Designing an antibody Fv against UPF0235 protein PCC7424_0673

The surface covered by the binder joined a helix and its preceding loop to several strands and a second, serine-rich loop. It belonged to UPF0235 protein PCC7424_0673 of Gloeothece citriformis. All structures and effects on binding were computational judgments from a prediction model, not measurements.

Target: MKIQVKVKPNAKHQKIEEAEDGSLIISLKSPPVEGKANQELIKLLAQKYRVTKSQISIQSGLSSRNKLIEILD

Starting design: VH: EVQLVQSGAEVKKPGASVKVSCKASGYTFTDYYIHWVRQAPGQGLEWIGYISPADGRTTYRRKFQGRVTMTADTSTSTVYMELSSLRSEDTAVYYCARLGDGEEDYTGFAYWGQGTLVTVSS VL: DVQVTQSPSSLSASVGDRVTITCRSSQSVLDSDGKNFLSWYLHKPGKAPQLLIYEASKRASGVPDRFSGSGSGTDFTLTISSLQPEDFATYYCQQMWYLPFTFGQGTKVEIK

Predicted starting complex, target first:
């Protein structure tokens, strides 16, 4: 399954919003550094989809706020 | 000043393993991924994968899956890349690299180690 | 994997010449905000690669104004407006949108 995600870093609260096109807008507390923001994102998505963190793959946008995420079987 | 300092050149036989180190300084080690890139003689640059020092998460280019292992030691601010089952085609200069800081998103690879020559010969 | 192809593979030029190198990506590297995840590097034997351009057109810190990048989506150009003696090197473009990150095969700029 592939999911388009837009990340908003430095948020006061974590938040997952679903846009009308089926993409996710995800607010993260982490600063916009590569490791911390992606780590928080992966953890949050694993919880949302009830999968392991290793099943969450960033297919595009590793260093971008706009990401394509694949959930592996 | 951000610096990445790599271990010295290695000579190995086919079937052996090599472990290259990359010591980081001048920034918060856990804030950035460390990427690995190699260049074989007469060839272009080839991305191998990355490690997140914050939690040890890795992603490897498919051709290296099963042969490459990246680890990080936060106490020494050092990343290691181990490549096993070496072949002559693995002869290359291996670089560690880090993204630079941009205004909104990260830049390209702004910081590079000096490179480590790994020679695989029978 | 996204294939990145440079042209030409090599060129001969004189100091002061305008040099143009092209880069084509097999897929668009443009994000939803209109940013192109395409970088350019300079590489000399025995040295680490040096970042010149990121986001297709932004110069990295300390890179002289004679280096410029342009293009969007799949087609990109690096221009050196007036070639200097230190610019004889191999140049690589790299897409950084899709994993795995991929480099062009390189363009060697040689003295004429």

Numbering is sequential along each chain rather than by an antibody scheme. Binder residues are marked heavy or light, and unmarked residues are the target's. At the outset, the heavy chain covered the region around Glu34, the light chain covered Gln59 to Asn66 and reached Lys6, and the two met over Leu62.

1. The variant with arginine in place of light Trp97, aspartate in place of light Tyr98 and tryptophan in place of light Phe101 was predicted to bind about as well as the start, which remained the working design. In CDR-L3, hydrogen bonds replaced aromatic packing at Ser60, while the new tryptophan covered Leu62 and Ser63, perhaps compensating.

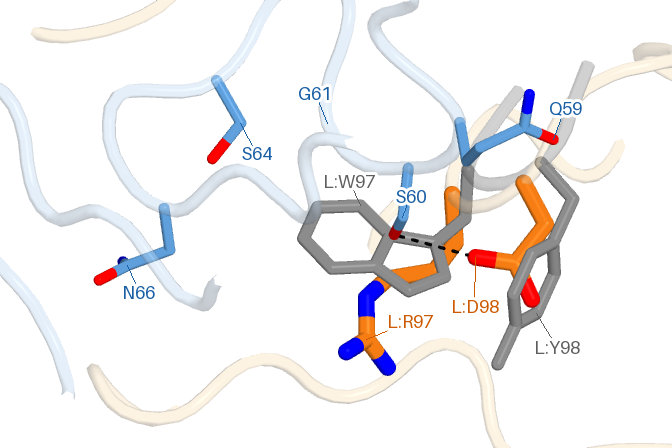
Arginine in place of light Trp97 and aspartate in place of light Tyr98 near Ser60 and Gly61, with old side chains gray, new ones orange and target residues blue. The close-ups each come from a single predicted structure, whose polar contacts are dashed; the discussion ignores those that don't recur across predictions.

2. With alanine in place of heavy Leu99, glutamate in place of heavy Tyr106 and arginine in place of light Trp97, predicted affinity fell sharply. The tyrosine had gripped Pro32 to Glu34, and the tryptophan the serine-rich loop. The variant could not be placed reliably on the target, so no new contacts explained the fall.

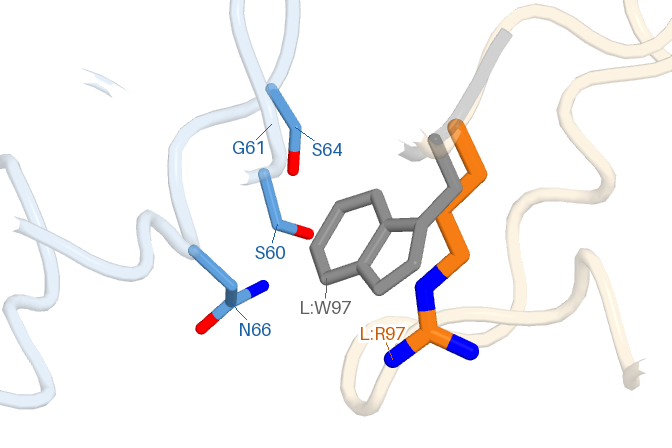
Arginine in place of light Trp97, with Ser60, Gly61, Ser64 and Asn66.

3. For lysine in place of heavy Arg57 and histidine in place of light Met96, the computed verdict on binding was steady. Lysine lost the hydrogen bond to the Lys53 backbone, whereas histidine bonded to Ser63 from a previously idle position, possibly an even trade.

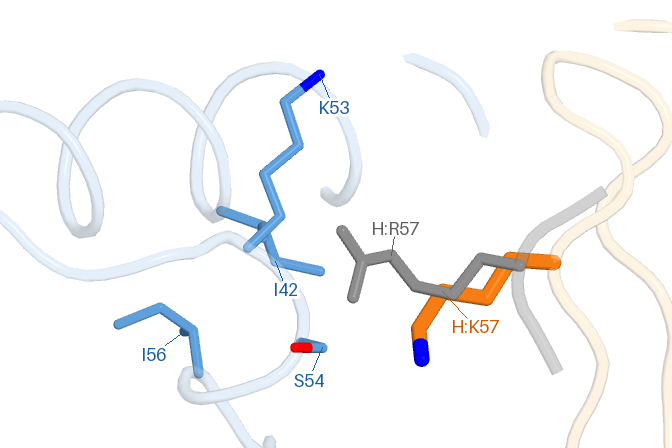
Lysine in place of heavy Arg57, near Ile42 and Lys53.

4. According to the model, threonine in place of light Phe37 and tyrosine in place of light Trp97 likely left binding unchanged. The small threonine only grazed Ser64, but tyrosine kept a ring against Ser60 and Gly61 and added a hydrogen bond to the Asn66 backbone.

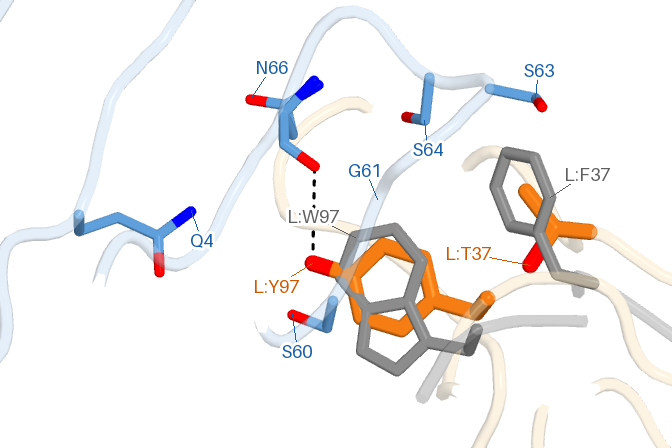
Tyrosine in place of light Trp97 and threonine in place of light Phe37, around Gly61 and Ser64.

5. With tyrosine in place of heavy Ala54 and arginine in place of light Trp97, predicted engagement of the target persisted unchanged. Tyrosine reached Gly35, Lys36 and Gln39, where alanine had made little contact. That may have offset the loss of the tryptophan's packing.

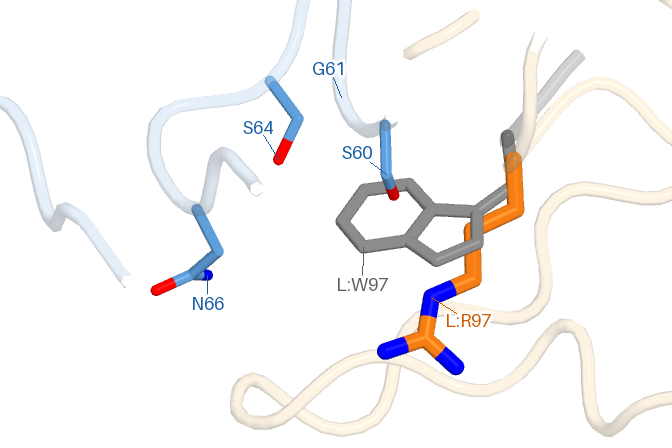
Arginine in place of light Trp97, beside Ser60 and Gly61.

6. The variant with asparagine in place of heavy Asp31 and leucine in place of light Ser32 was predicted to bind more avidly, and became the working design. Asparagine kept the backbone bond to Gly35 but gave up the Lys36 salt bridge. Leucine exchanged a hydrogen bond to Asn66 for packing against Gln4, and elsewhere heavy Asp105 paired with Arg65. Neither mutation could be credited alone.

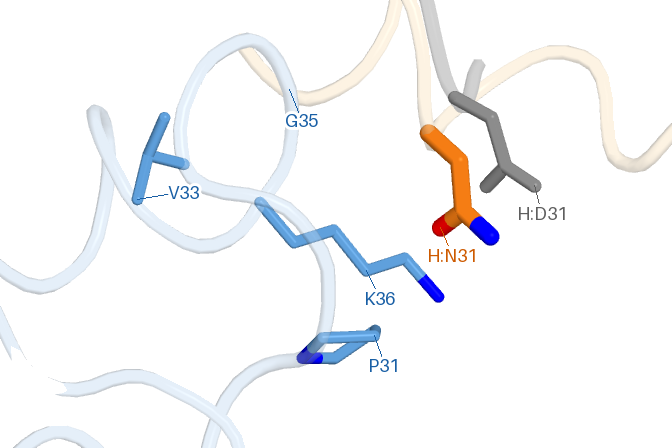
Asparagine in place of heavy Asp31, near Gly35 and Lys36.

7. With arginine in place of light Trp97 as the sole mutation, predicted affinity decreased. The backbone bond to Gly61 survived, but packing across Ser60, Gly61, Ser64 and Asn66 vanished. A broad ring apparently suited this loop better than a flexible, charged chain, a cost that companion mutations may have masked in trials 1 and 5.

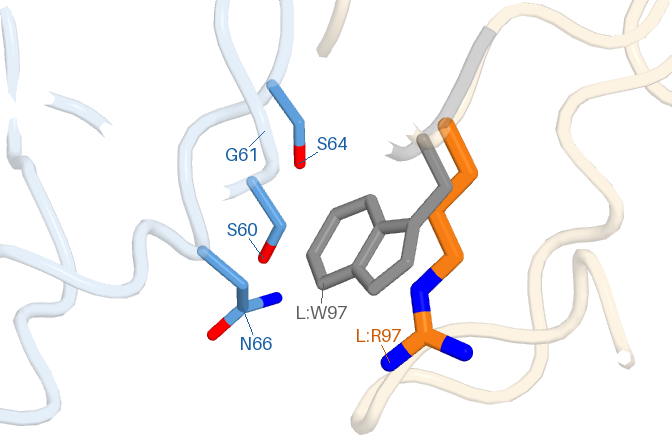
Arginine in place of light Trp97, facing Ser60, Gly61, Ser64 and Asn66.

8. For phenylalanine in place of light Tyr98, the computed verdict was little change in binding. Without the hydroxyl, the ring merely brushed Gln59 and Ser60, suggesting that the tyrosine's packing against Ser60 had contributed little.

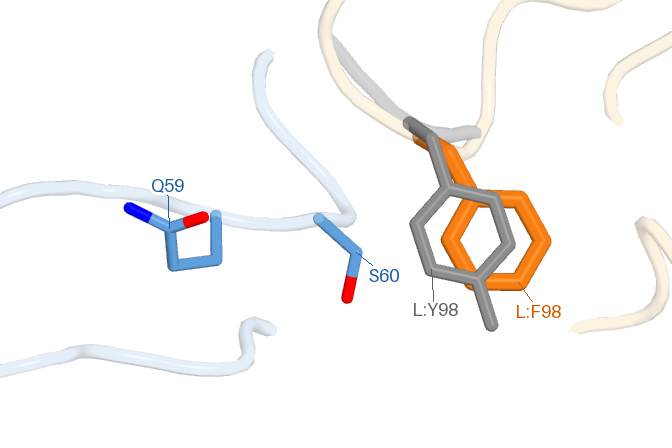
Phenylalanine in place of light Tyr98, beside Gln59 and Ser60.

9. By the model's account, arginine in place of heavy Tyr33 greatly diminished binding. Arginine formed a salt bridge with Glu34 and still touched Leu62, but the hydrogen bond to Asn38, the backbone-mediated bond to Glu34 and contact with Gly35 disappeared. Charge pairing seemed a poor substitute for the fit of this CDR-H1 tyrosine.

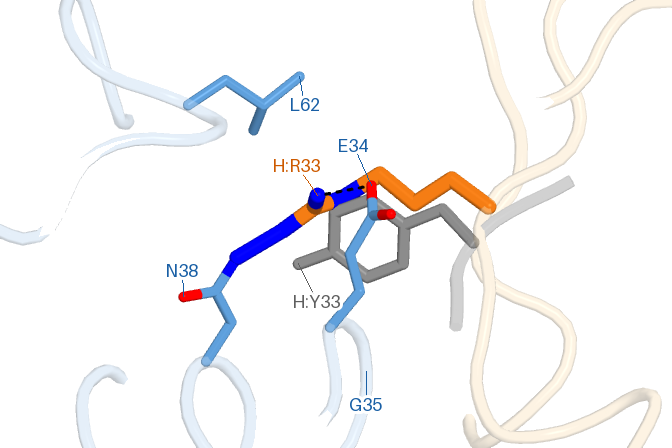
Arginine in place of heavy Tyr33, among Glu34, Asn38 and Leu62.

10. With tryptophan in place of heavy Asn31, threonine in place of heavy Asp55 and tyrosine in place of light Trp97, predicted engagement waned. The new tryptophan lay against Val33 and Lys36, and threonine still met Gln39. Tyrosine bonded to the Asn66 backbone but lost Ser60, while light Leu32 left Gln4. Since this tyrosine had been tolerated in trial 4, the cause remained unclear.

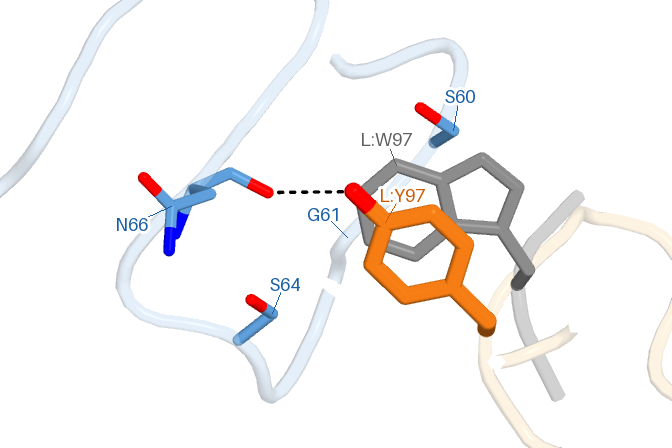
Tyrosine in place of light Trp97, near Gly61, Ser64 and Asn66.

11. The variant with glutamine in place of light Leu32 was expected to bind more avidly than the working design, and replaced it. Leucine had only rested against Gln4, whereas glutamine hydrogen-bonded to it and packed against Asn66. An amide plausibly suited these polar neighbours because it can both donate and accept hydrogen bonds.

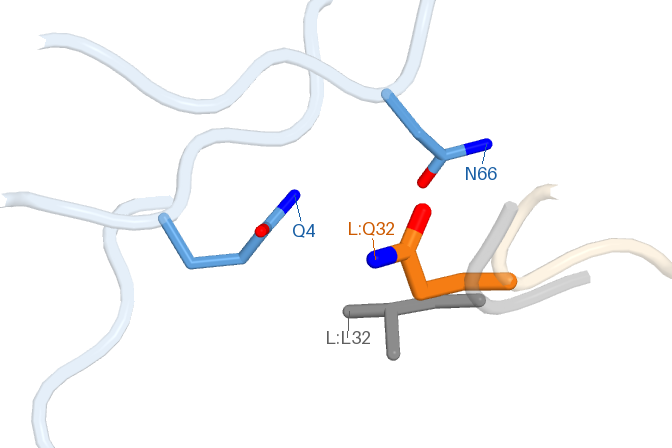
Glutamine in place of light Leu32, with Gln4 and Asn66.

12. With leucine in place of heavy Arg57 and glutamate in place of heavy Tyr106, predicted affinity increased, and both were carried forward. Leucine leaned on Lys53, giving up Ile42 and the arginine's bonds to the target backbone. Glutamate abandoned the tyrosine's hold on Pro32 to Glu34 and scarcely reached Ser63. These losses did not explain the gain, although elsewhere heavy Tyr32 met Val33 and heavy Glu104 formed a salt bridge with Arg65.

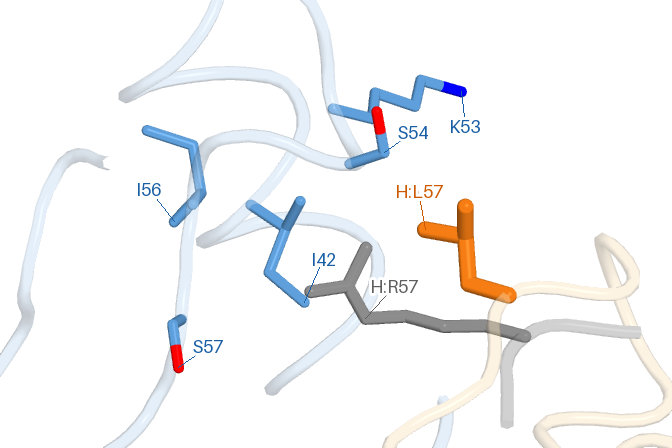
Leucine in place of heavy Arg57, near Ile42, Lys53 and Ile56.

13. For arginine in place of heavy Leu57, the computed verdict on binding was steady, so leucine stayed. Arginine recovered Ile42 and its bonds to the Lys53 and Ile56 backbones, while CDR-H1 lost contacts with Val33 and Gly35. This neutral reversal pointed to heavy Glu106 as the likelier source of the preceding gain.

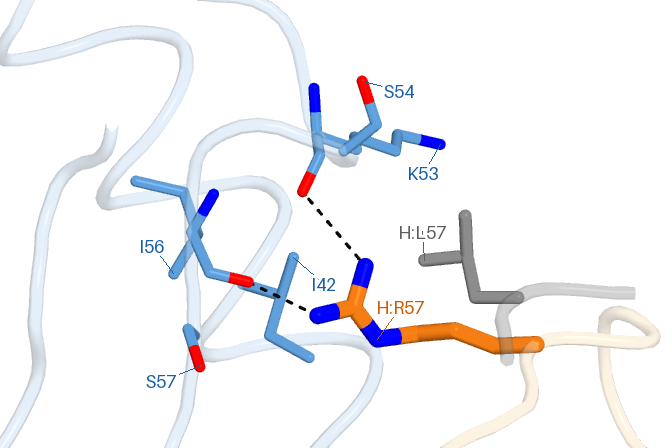
Arginine in place of heavy Leu57, near Ile42, Lys53 and Ile56.

14. According to the model, serine in place of heavy Ala54, leucine in place of light Gln32 and threonine in place of light Tyr98 likely enhanced binding, and all entered the working design. Serine hydrogen-bonded to Gln39, and threonine to Ser60 and the Gln59 backbone. Leucine preserved packing against Asn66, by then the glutamine's only contact. The short hydroxyl side chains were plausible contributors, though neither was tested alone.

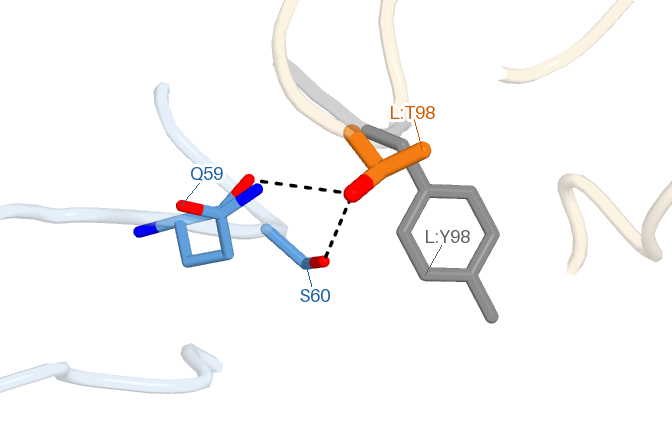
Threonine in place of light Tyr98, beside Gln59 and Ser60.

15. With tyrosine in place of light Asp33, predicted engagement waned sharply. The aspartate had formed a salt bridge with Lys6 and a hydrogen bond with Asn66. Tyrosine touched Val5, Lys6, Ser23 and Asn66, but the charge pair was gone and the binder shifted on the target. The new contacts apparently could not replace that anchor.

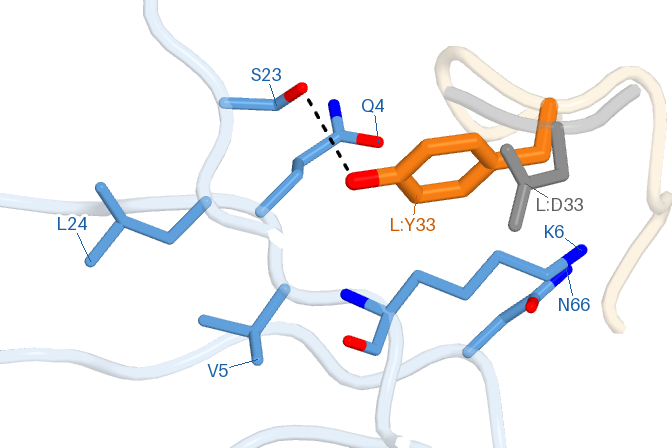
Tyrosine in place of light Asp33 near Lys6, Ser23 and Asn66, with the old binder laid onto the new pose.

16. The variant with glutamine in place of light Asp33 and methionine in place of light Leu99 was predicted to bind far less avidly than the working design. Methionine retained most of the leucine's hold on Gln59. Glutamine kept the Asn66 hydrogen bond but lost the Lys6 salt bridge, which, together with trial 15, implicated the missing negative charge.

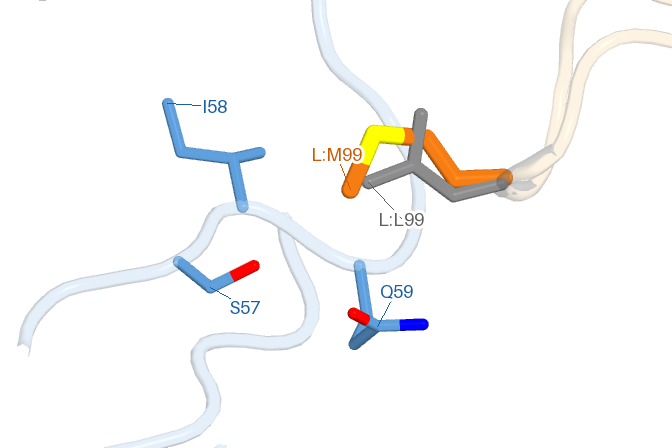
Methionine in place of light Leu99, alongside Ser57, Ile58 and Gln59.

17. With aspartate in place of heavy Ser54, predicted affinity stayed put, and serine was retained. Aspartate kept the hydrogen bond to Gln39 and also packed against it, so either small polar side chain seemed adequate here.

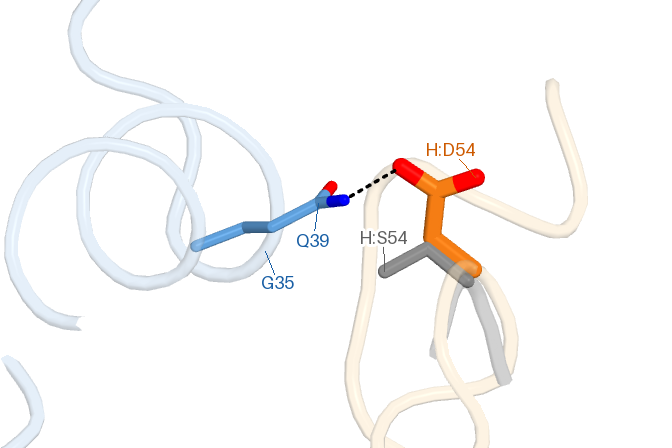
Aspartate in place of heavy Ser54, near Gly35 and Gln39.

18. For aspartate in place of heavy Ser54 together with arginine in place of heavy Leu57, the computed verdict was weaker binding. Aspartate left Gln39 for a salt bridge with Lys36, while arginine gained Ile42 and lost the target's Ser54, without its earlier bonds to the backbone. Each mutation had been neutral alone, albeit the arginine in an earlier design, so these CDR-H2 positions probably influenced each other.

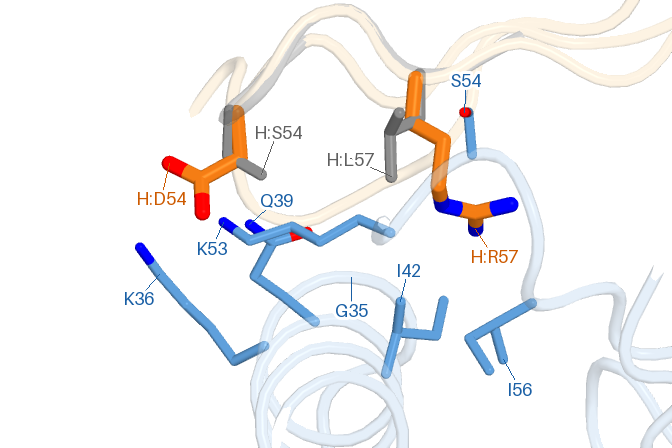
Arginine in place of heavy Leu57 and aspartate in place of heavy Ser54, with Lys36, Gln39, Ile42 and Lys53.

The best design came from trial 14. It had a confidently modelled interface and was predicted to bind far better than the start. It carried asparagine in place of heavy Asp31, serine in place of heavy Ala54, leucine in place of heavy Arg57, glutamate in place of heavy Tyr106, leucine in place of light Ser32 and threonine in place of light Tyr98.

Final design: VH: EVQLVQSGAEVKKPGASVKVSCKASGYTFTNYYIHWVRQAPGQGLEWIGYISPSDGLTTYRRKFQGRVTMTADTSTSTVYMELSSLRSEDTAVYYCARLGDGEEDETGFAYWGQGTLVTVSS VL: DVQVTQSPSSLSASVGDRVTITCRSSQSVLDLDGKNFLSWYLHKPGKAPQLLIYEASKRASGVPDRFSGSGSGTDFTLTISSLQPEDFATYYCQQMWTLPFTFGQGTKVEIK

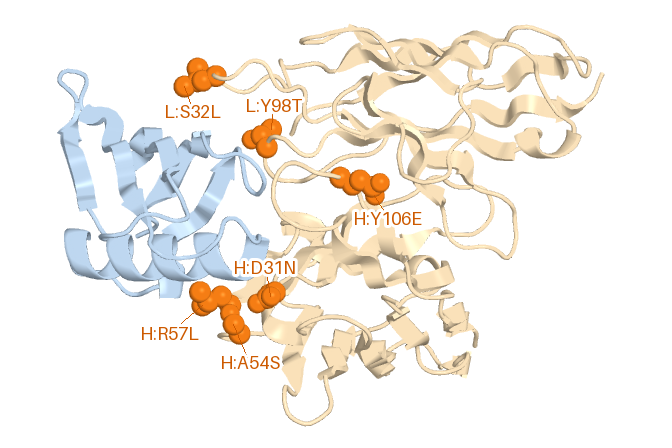
The final complex, with the target pale blue, the binder pale orange and side chains that differ from the start as orange spheres.

The predictions favored a binder anchored by tyrosine at heavy 33 against Glu34, Asn38 and Leu62, aspartate at light 33 opposite Lys6, and an aromatic ring at light 97 over Ser60 and Gly61. Around these, they favored a combination with small hydrogen-bonding side chains at heavy 54, facing Gln39, and light 98, facing Gln59 and Ser60. Asparagine served at heavy 31, leucine or glutamine at light 32, and glutamate appeared preferable at heavy 106 despite little direct contact. They disfavored arginine at heavy 33 or light 97, removal of the charge at light 33, and aspartate at heavy 54 combined with arginine at heavy 57.